Researcher: The target is the UPF0358 protein EF_2458.

Target sequence: MDEGISKKFAIQLLEDDAERIKMLIRNQKNSLCISQCKAFEEVVDTQMYGFSRQVTYATRLGILTNDEGHRLLSDLERELNQLYTDVYEETQEKNEIGKEG

Starting binder: SSSSSSDDDLFVLILLVLEAEELKPLADVLSEIAEDNDYPPEFEEMIDAIKKIIEDIKESPSPDNIEEMVEAQDELWDLLIEIFQEMRKQN

Predicted starting complex, target first:
Amino acid sequence: MDEGISKKFAIQLLEDDAERIKMLIRNQKNSLCISQCKAFEEVVDTQMYGFSRQVTYATRLGILTNDEGHRLLSDLERELNQLYTDVYEETQEKNEIGKEG
Amino acid sequence: SSSSSSDDDLFVLILLVLEAEELKPLADVLSEIAEDNDYPPEFEEMIDAIKKIIEDIKESPSPDNIEEMVEAQDELWDLLIEIFQEMRKQN
């Protein structure tokens, strides 16, 4: 029975999209001091927004369950929050060192 | 082999159009980076070719275009990573 191939393929596309965004976030984390970080930050922001729209439509169309959609978004939000936390802590450490010195 | 239902094909087609809508801002950012950093015209030609594929799919979406869209997406993301790695070497 292969009636679900289109749905499996659509889920595969969404998982591949999520993996691409995770890879982009990890590359930003490894290269936090490059001068083009703003351009890549814009890419991350637009791709995260677009991915959430894709998950919303996939859920409304019945391709994903609500739990599957929430898991995909939560995994990405966790990765992004970790990146922002790492960047914030690095910036705050420099400021706190300057204050205390 | 299998025959998919018309509803499953419609769902994939809708996602294909949404994927194409999200690739356009990515291609625009890559064009801006290439222009700002004086990259060789081959990079701009590749980005322009991918933009044409995206526009063609958006104007006439078809399940037959799924593999073409995935391939264009993979090439654009590969190009992004290569540009990012080149920028890291310069800085």

Modeller: Nothing here is measured; all structures and binding effects are computed predictions.

Researcher: Binder E22 meets target Q47 and G50, and binder F84 rests on target F40. Does E22I/F84M make the binder less sticky?

Modeller: No, it is predicted to be about equally sticky. I22 keeps the backbone hydrogen bond to target Q47 and reaches Q54, while M84 touches target F40 and N27. The extra contacts bring no clear gain, so the starting design stays.

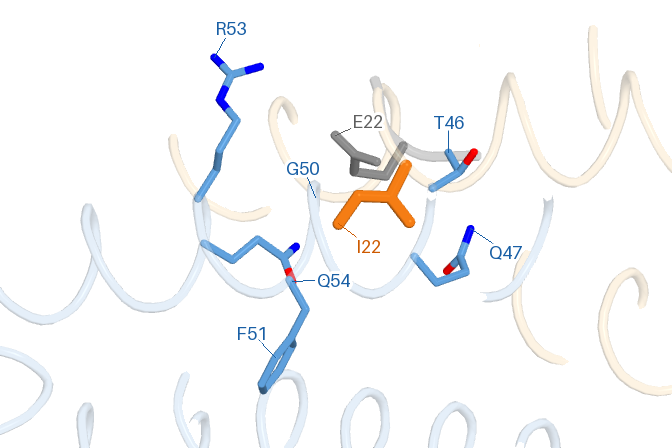
Binder E22I near target Q47, G50 and Q54, with the old side chain gray, the new orange and target residues blue. In every panel, a dashed line is a polar contact in that particular model; the discussion ignores those that don't recur across predictions.

Researcher: Tighter or looser binding after F84Y alone, which adds a hydroxyl to the ring against target F40?

Modeller: Looser, by prediction. The mutant has no reliable placement, so contacts cannot explain why. It is dropped.

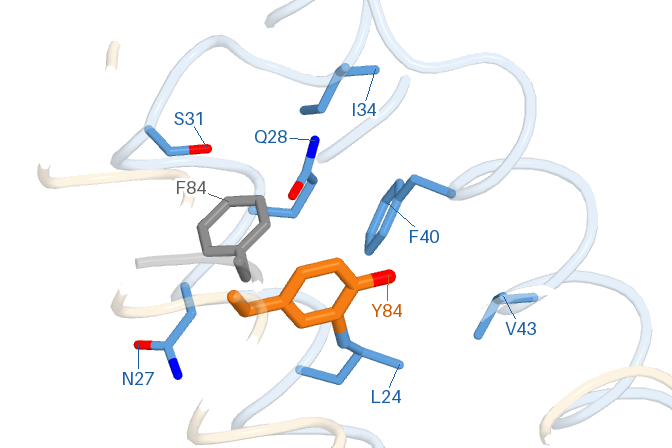
Binder F84Y near target Q28, F40 and V43.

Researcher: Binder V12 touches target S6, and binder W77 lies against target R20, L24 and Q47. Does V12Q/W77E weaken binding?

Modeller: Yes, it is predicted to, and is discarded. Its binding geometry is uncertain. Replacing hydrophobic surface with polar groups may cost packing, but either mutation could be responsible.

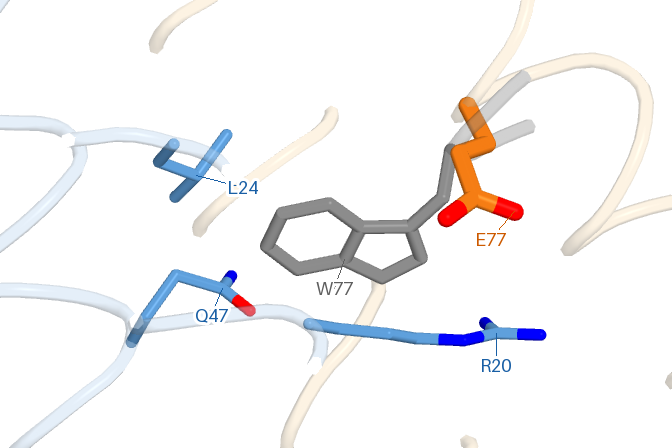
Binder W77E near target R20, L24 and Q47.

Researcher: Binder S2, in a loop, has no lasting contact, and binder E19 sits near the like-charged target D17. Evaluate the effect of S2K/E19N on affinity.

Modeller: Predicted affinity decreases, so the starting design remains. No dependable arrangement emerges. Removing the repulsion is apparently not enough, at least alongside S2K.

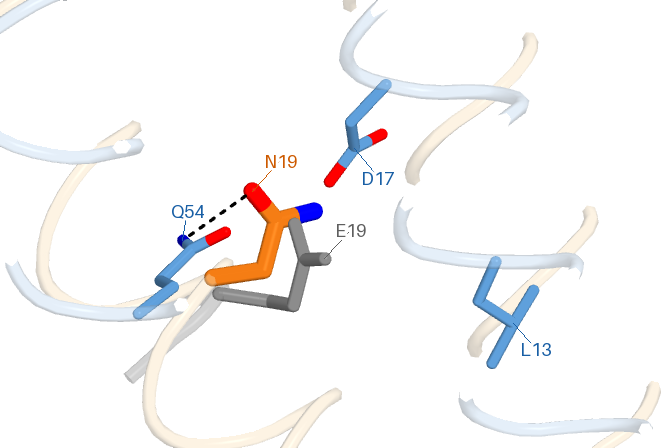
Binder E19N near target L13, D17 and Q54.

Researcher: Binder I14 leans on target L61, and binder E19 still faces target D17. Should I expect I14G/E19K to boost binding?

Modeller: Yes, a large boost is predicted, making this the best design so far. K19 forms a salt bridge with target D17, turning repulsion into attraction. G14 only grazes target Y57, but the backbone of binder L10 now hydrogen-bonds to that tyrosine, perhaps because glycine leaves room. Their shares of the gain cannot be separated.

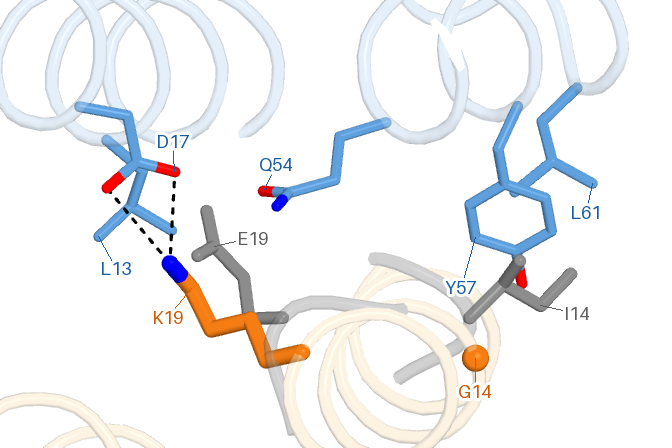
Binder I14G/E19K near target D17, Y57 and L61.

Researcher: In that design, binder F84 contacts target A39 and F40. Can the F84Y mutant out-bind the best design so far?

Modeller: Yes, the prediction says it can, and it is kept. The binder shifts, with Y84 hydrogen-bonding to target Q28 and lying against V43, while binder E22 pairs with target R53. The same mutation hurt earlier, so the hydroxyl may pay off only once I14G/E19K helps seat the binder.

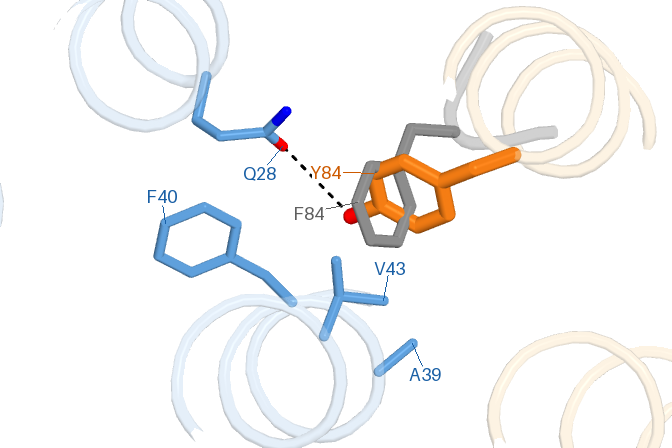
Binder F84Y near target Q28, F40 and V43, with the old binder overlaid on the new pose.

Researcher: Binder P25, in the first helix, just brushes target T46. Is the binder less sticky with P25D?

Modeller: No, its predicted stickiness is about the same, and the mutation is not adopted. D25 also just brushes target T46, suggesting a peripheral position. Binder E22 trades its salt bridge with target R53 for a hydrogen bond to Q54.

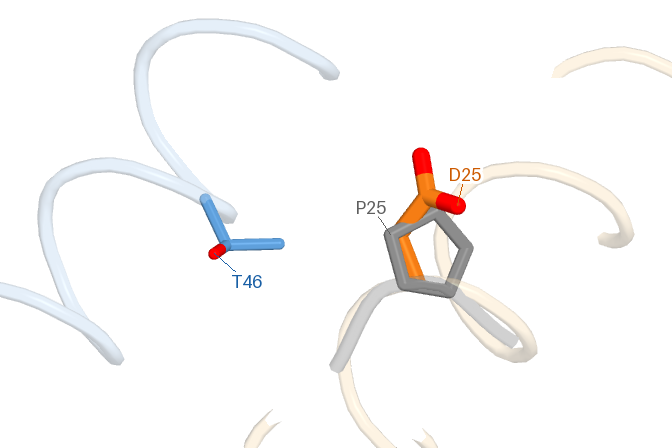
Binder P25D near target T46.

Researcher: Binder E22 contacts target G50 and R53, binder L26 skims target V43, T46 and Q47, and binder I33 touches target A39. Tighter or looser after E22L/L26D/I33L?

Modeller: Far looser in the prediction, so it is rejected. No convincing complex forms. Losing the salt bridge and putting a charge beside target V43 are plausible costs, though neither is isolated.

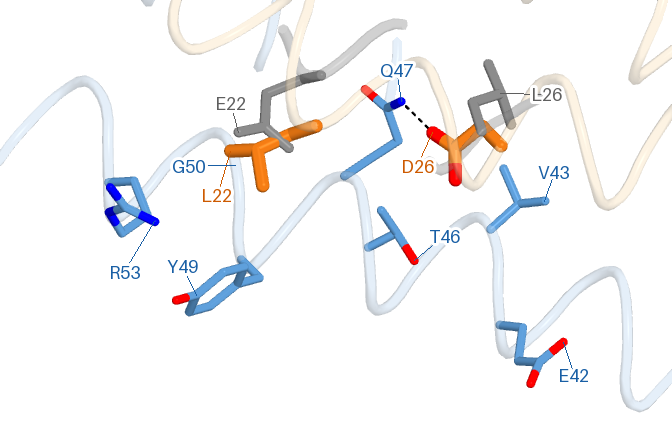
Binder E22L/L26D near target V43, Q47, G50 and R53.

Researcher: Binder F11 sits against target I63, while binder Q85 has no regular partner. Does F11M/Q85Y weaken binding?

Modeller: No, it is predicted to strengthen it, and both mutations carry forward. M11 contacts target L61 as well as I63, perhaps because a flexible chain suits that hydrophobic patch. Y85 settles against target N27, to which binder R88 now hydrogen-bonds. Either end of the interface could supply the gain.

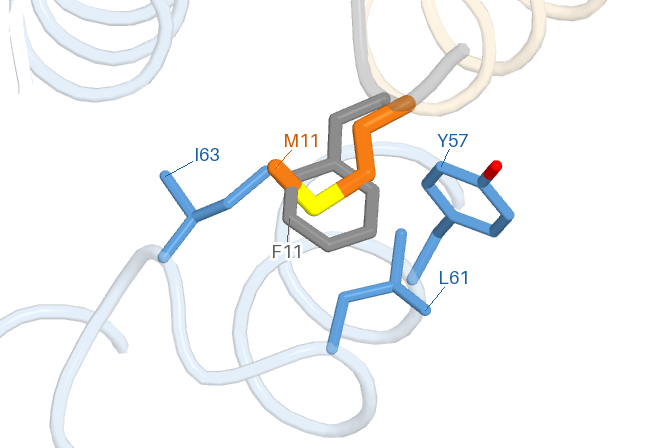
Binder F11M near target Y57, L61 and I63.

Researcher: In the third helix, binder I66 and V70 both touch target F9, and V70 also reaches L13. How does I66L/V70A affect affinity?

Modeller: No discernible effect is predicted, and neither is retained. L66 hardly reaches target F9, and A70 keeps F9 but loses L13. Binder L16 picks up target L13, which may compensate.

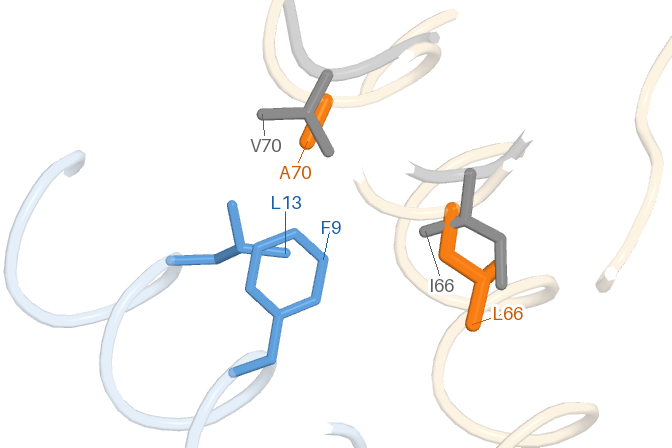
Binder I66L/V70A near target F9 and L13.

Researcher: Binder L15 nestles among target A10, Q54 and Y57. Binder Y84 contacts target L24 and V43 and hydrogen-bonds to Q28. Should I expect a boost from L15Y/Y84L?

Modeller: No, expect a steep decline, so the best design so far stands. The binder moves, Y15 lies against target L13 instead, and L84 scarcely reaches target L24 and Q28. Tyrosine may be too bulky at 15, while leucine at 84 cannot make the side-chain hydrogen bond.

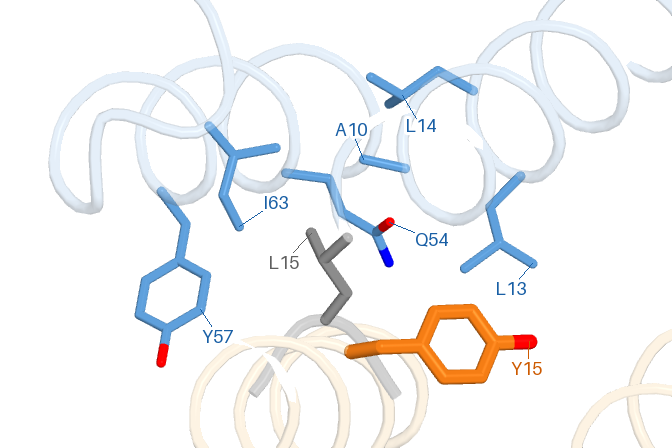
Binder L15Y near target A10, L13, Q54 and Y57.

Researcher: Binder D7 makes no consistent contact with the target. Can D7P out-bind the best design so far?

Modeller: No, the prediction is roughly a tie, and D7 stays. P7 has no steady partner either, and proline is often tolerated near the start of a helix.

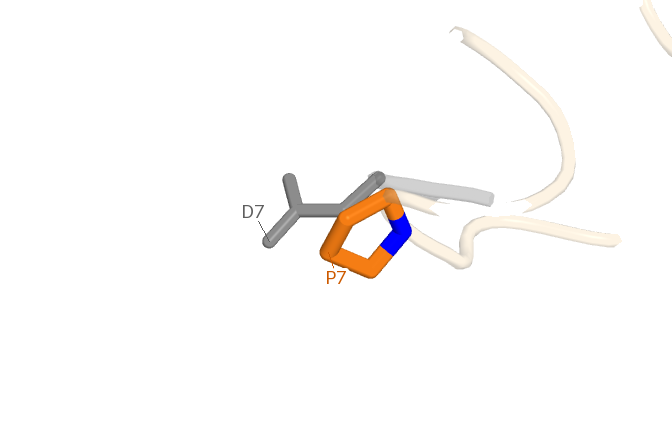
Binder D7P, with no target residue close enough to draw.

Researcher: Binder L18 lies along target R53, Q54 and Y57, binder K19 pairs with target D17, and binder L30 grazes target V43. Does L18H/K19Y/L30S make the binder less sticky?

Modeller: Yes, much less sticky by prediction, and it is set aside. Its position on the target is unclear. Giving up both the salt bridge and leucine packing is a likely cause, but the blame cannot be divided.

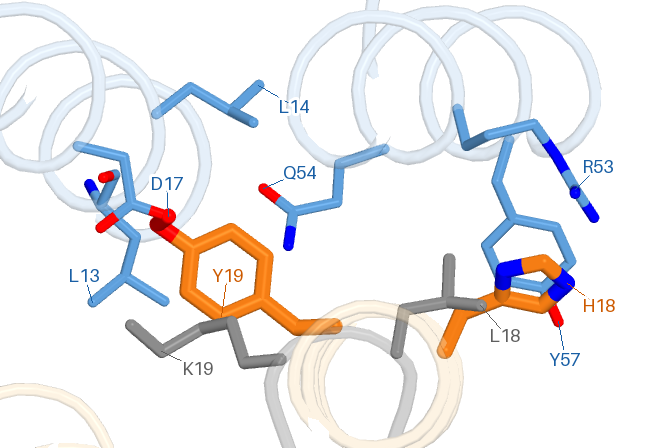
Binder L18H/K19Y near target D17, R53, Q54 and Y57.

Researcher: Binder D8 touches target S6, and binder P25 brushes target T46. Binder W77 lies against target R20 and hydrogen-bonds to Q47. Tighter or looser after D8G/P25D/W77H?

Modeller: Tighter, as modelled, and this becomes the best design so far. H77 keeps the target R20 contact and Q47 hydrogen bond with a smaller ring, and binder L26 now rests against Q47. G8 and D25 make only glancing contact. P25D alone changed little earlier, hinting that the other mutations matter, though the contacts do not settle it.

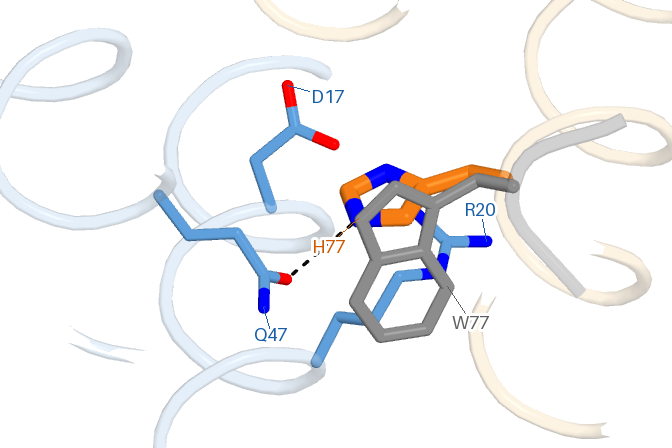
Binder W77H near target D17, R20 and Q47.

Researcher: Binder L26 covers target V43 and Q47, and binder M87 skims target Q36. Does L26P/M87L weaken binding?

Modeller: Yes, the predicted weakening is severe, and the mutant is dropped. It finds no trustworthy fit. Proline lacks the backbone NH a helix needs and may distort this stretch, although M87L could contribute.

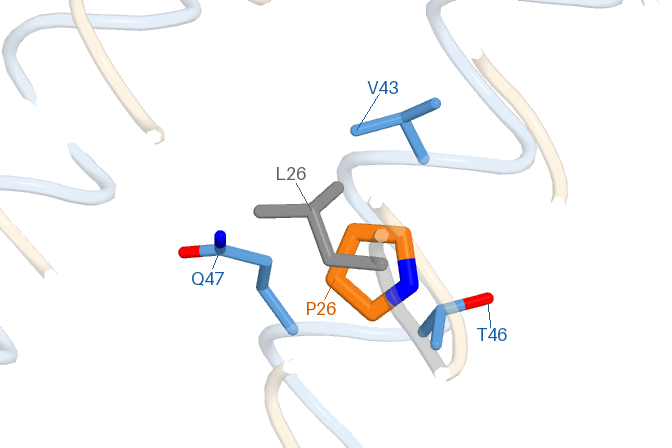
Binder L26P near target V43, T46 and Q47.

Researcher: Binder D7 has no steady partner, binder M11 meets target Y57, L61 and I63, and binder L26 meets target V43 and Q47. Evaluate the effect of D7E/M11L/L26V on affinity.

Modeller: Computed affinity decreases, so none is kept. The binder shifts, with L11 adding target A10 and A58, and V26 adding target T46. E7 comes near target E3, and that repulsion may offset the extra packing.

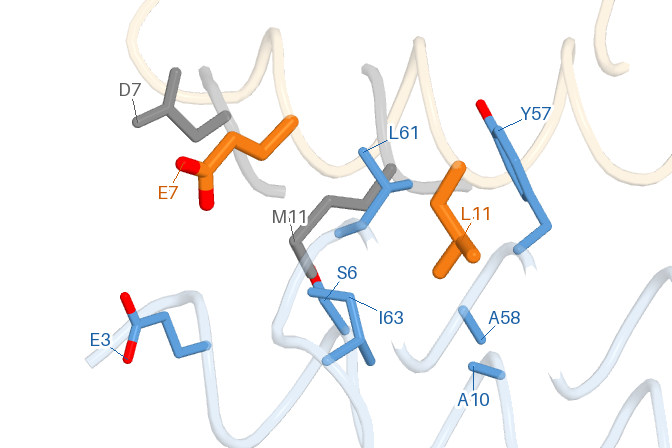
Binder D7E/M11L near target E3, A10, L61 and I63.

Researcher: Which design is best overall?

Modeller: The one carrying D8G/F11M/I14G/E19K/P25D/W77H/F84Y/Q85Y. It is predicted to bind far better than the start, with a confidently modelled interface.

Final binder: SSSSSSDGDLMVLGLLVLKAEELKDLADVLSEIAEDNDYPPEFEEMIDAIKKIIEDIKESPSPDNIEEMVEAQDELHDLLIEIYYEMRKQN

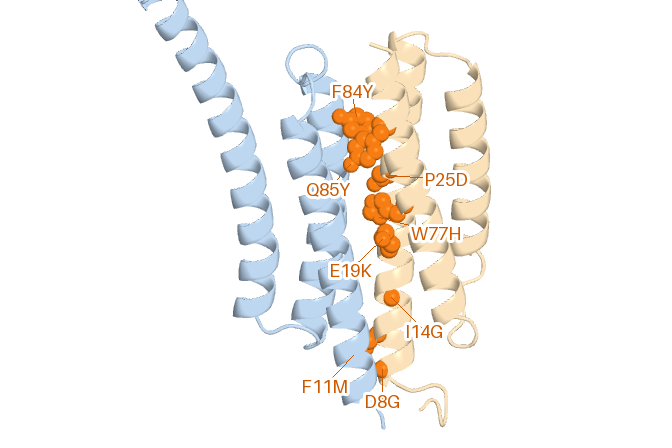
The final complex, with the target pale blue, the binder pale orange and side chains that differ from the start as orange spheres.

Researcher: What does this target want from a binder?

Modeller: The predictions favor hydrophobic side chains along the binder's first helix: M11 against target L61 and I63, L15 and L18 against target Y57, and L26 against target V43. They also favor complementary charges, with binder K19 facing target D17, binder E21 facing target R53, and binder D74 and D78 facing target R20. The largest predicted step pairs K19 with glycine at 14.

On the binder's third helix, rings that can hydrogen-bond suit the target: H77 to target Q47 and, once the rest is seated, Y84 to target Q28. Binder Y85 and R88 extend the interface around target N27.

The predictions argue against acids beside target D17 or E3 and, on the binder, proline or aspartate at 26, tyrosine at 15, and giving up L18, K19 or Y84. These warnings come from combined mutations, so each is tentative.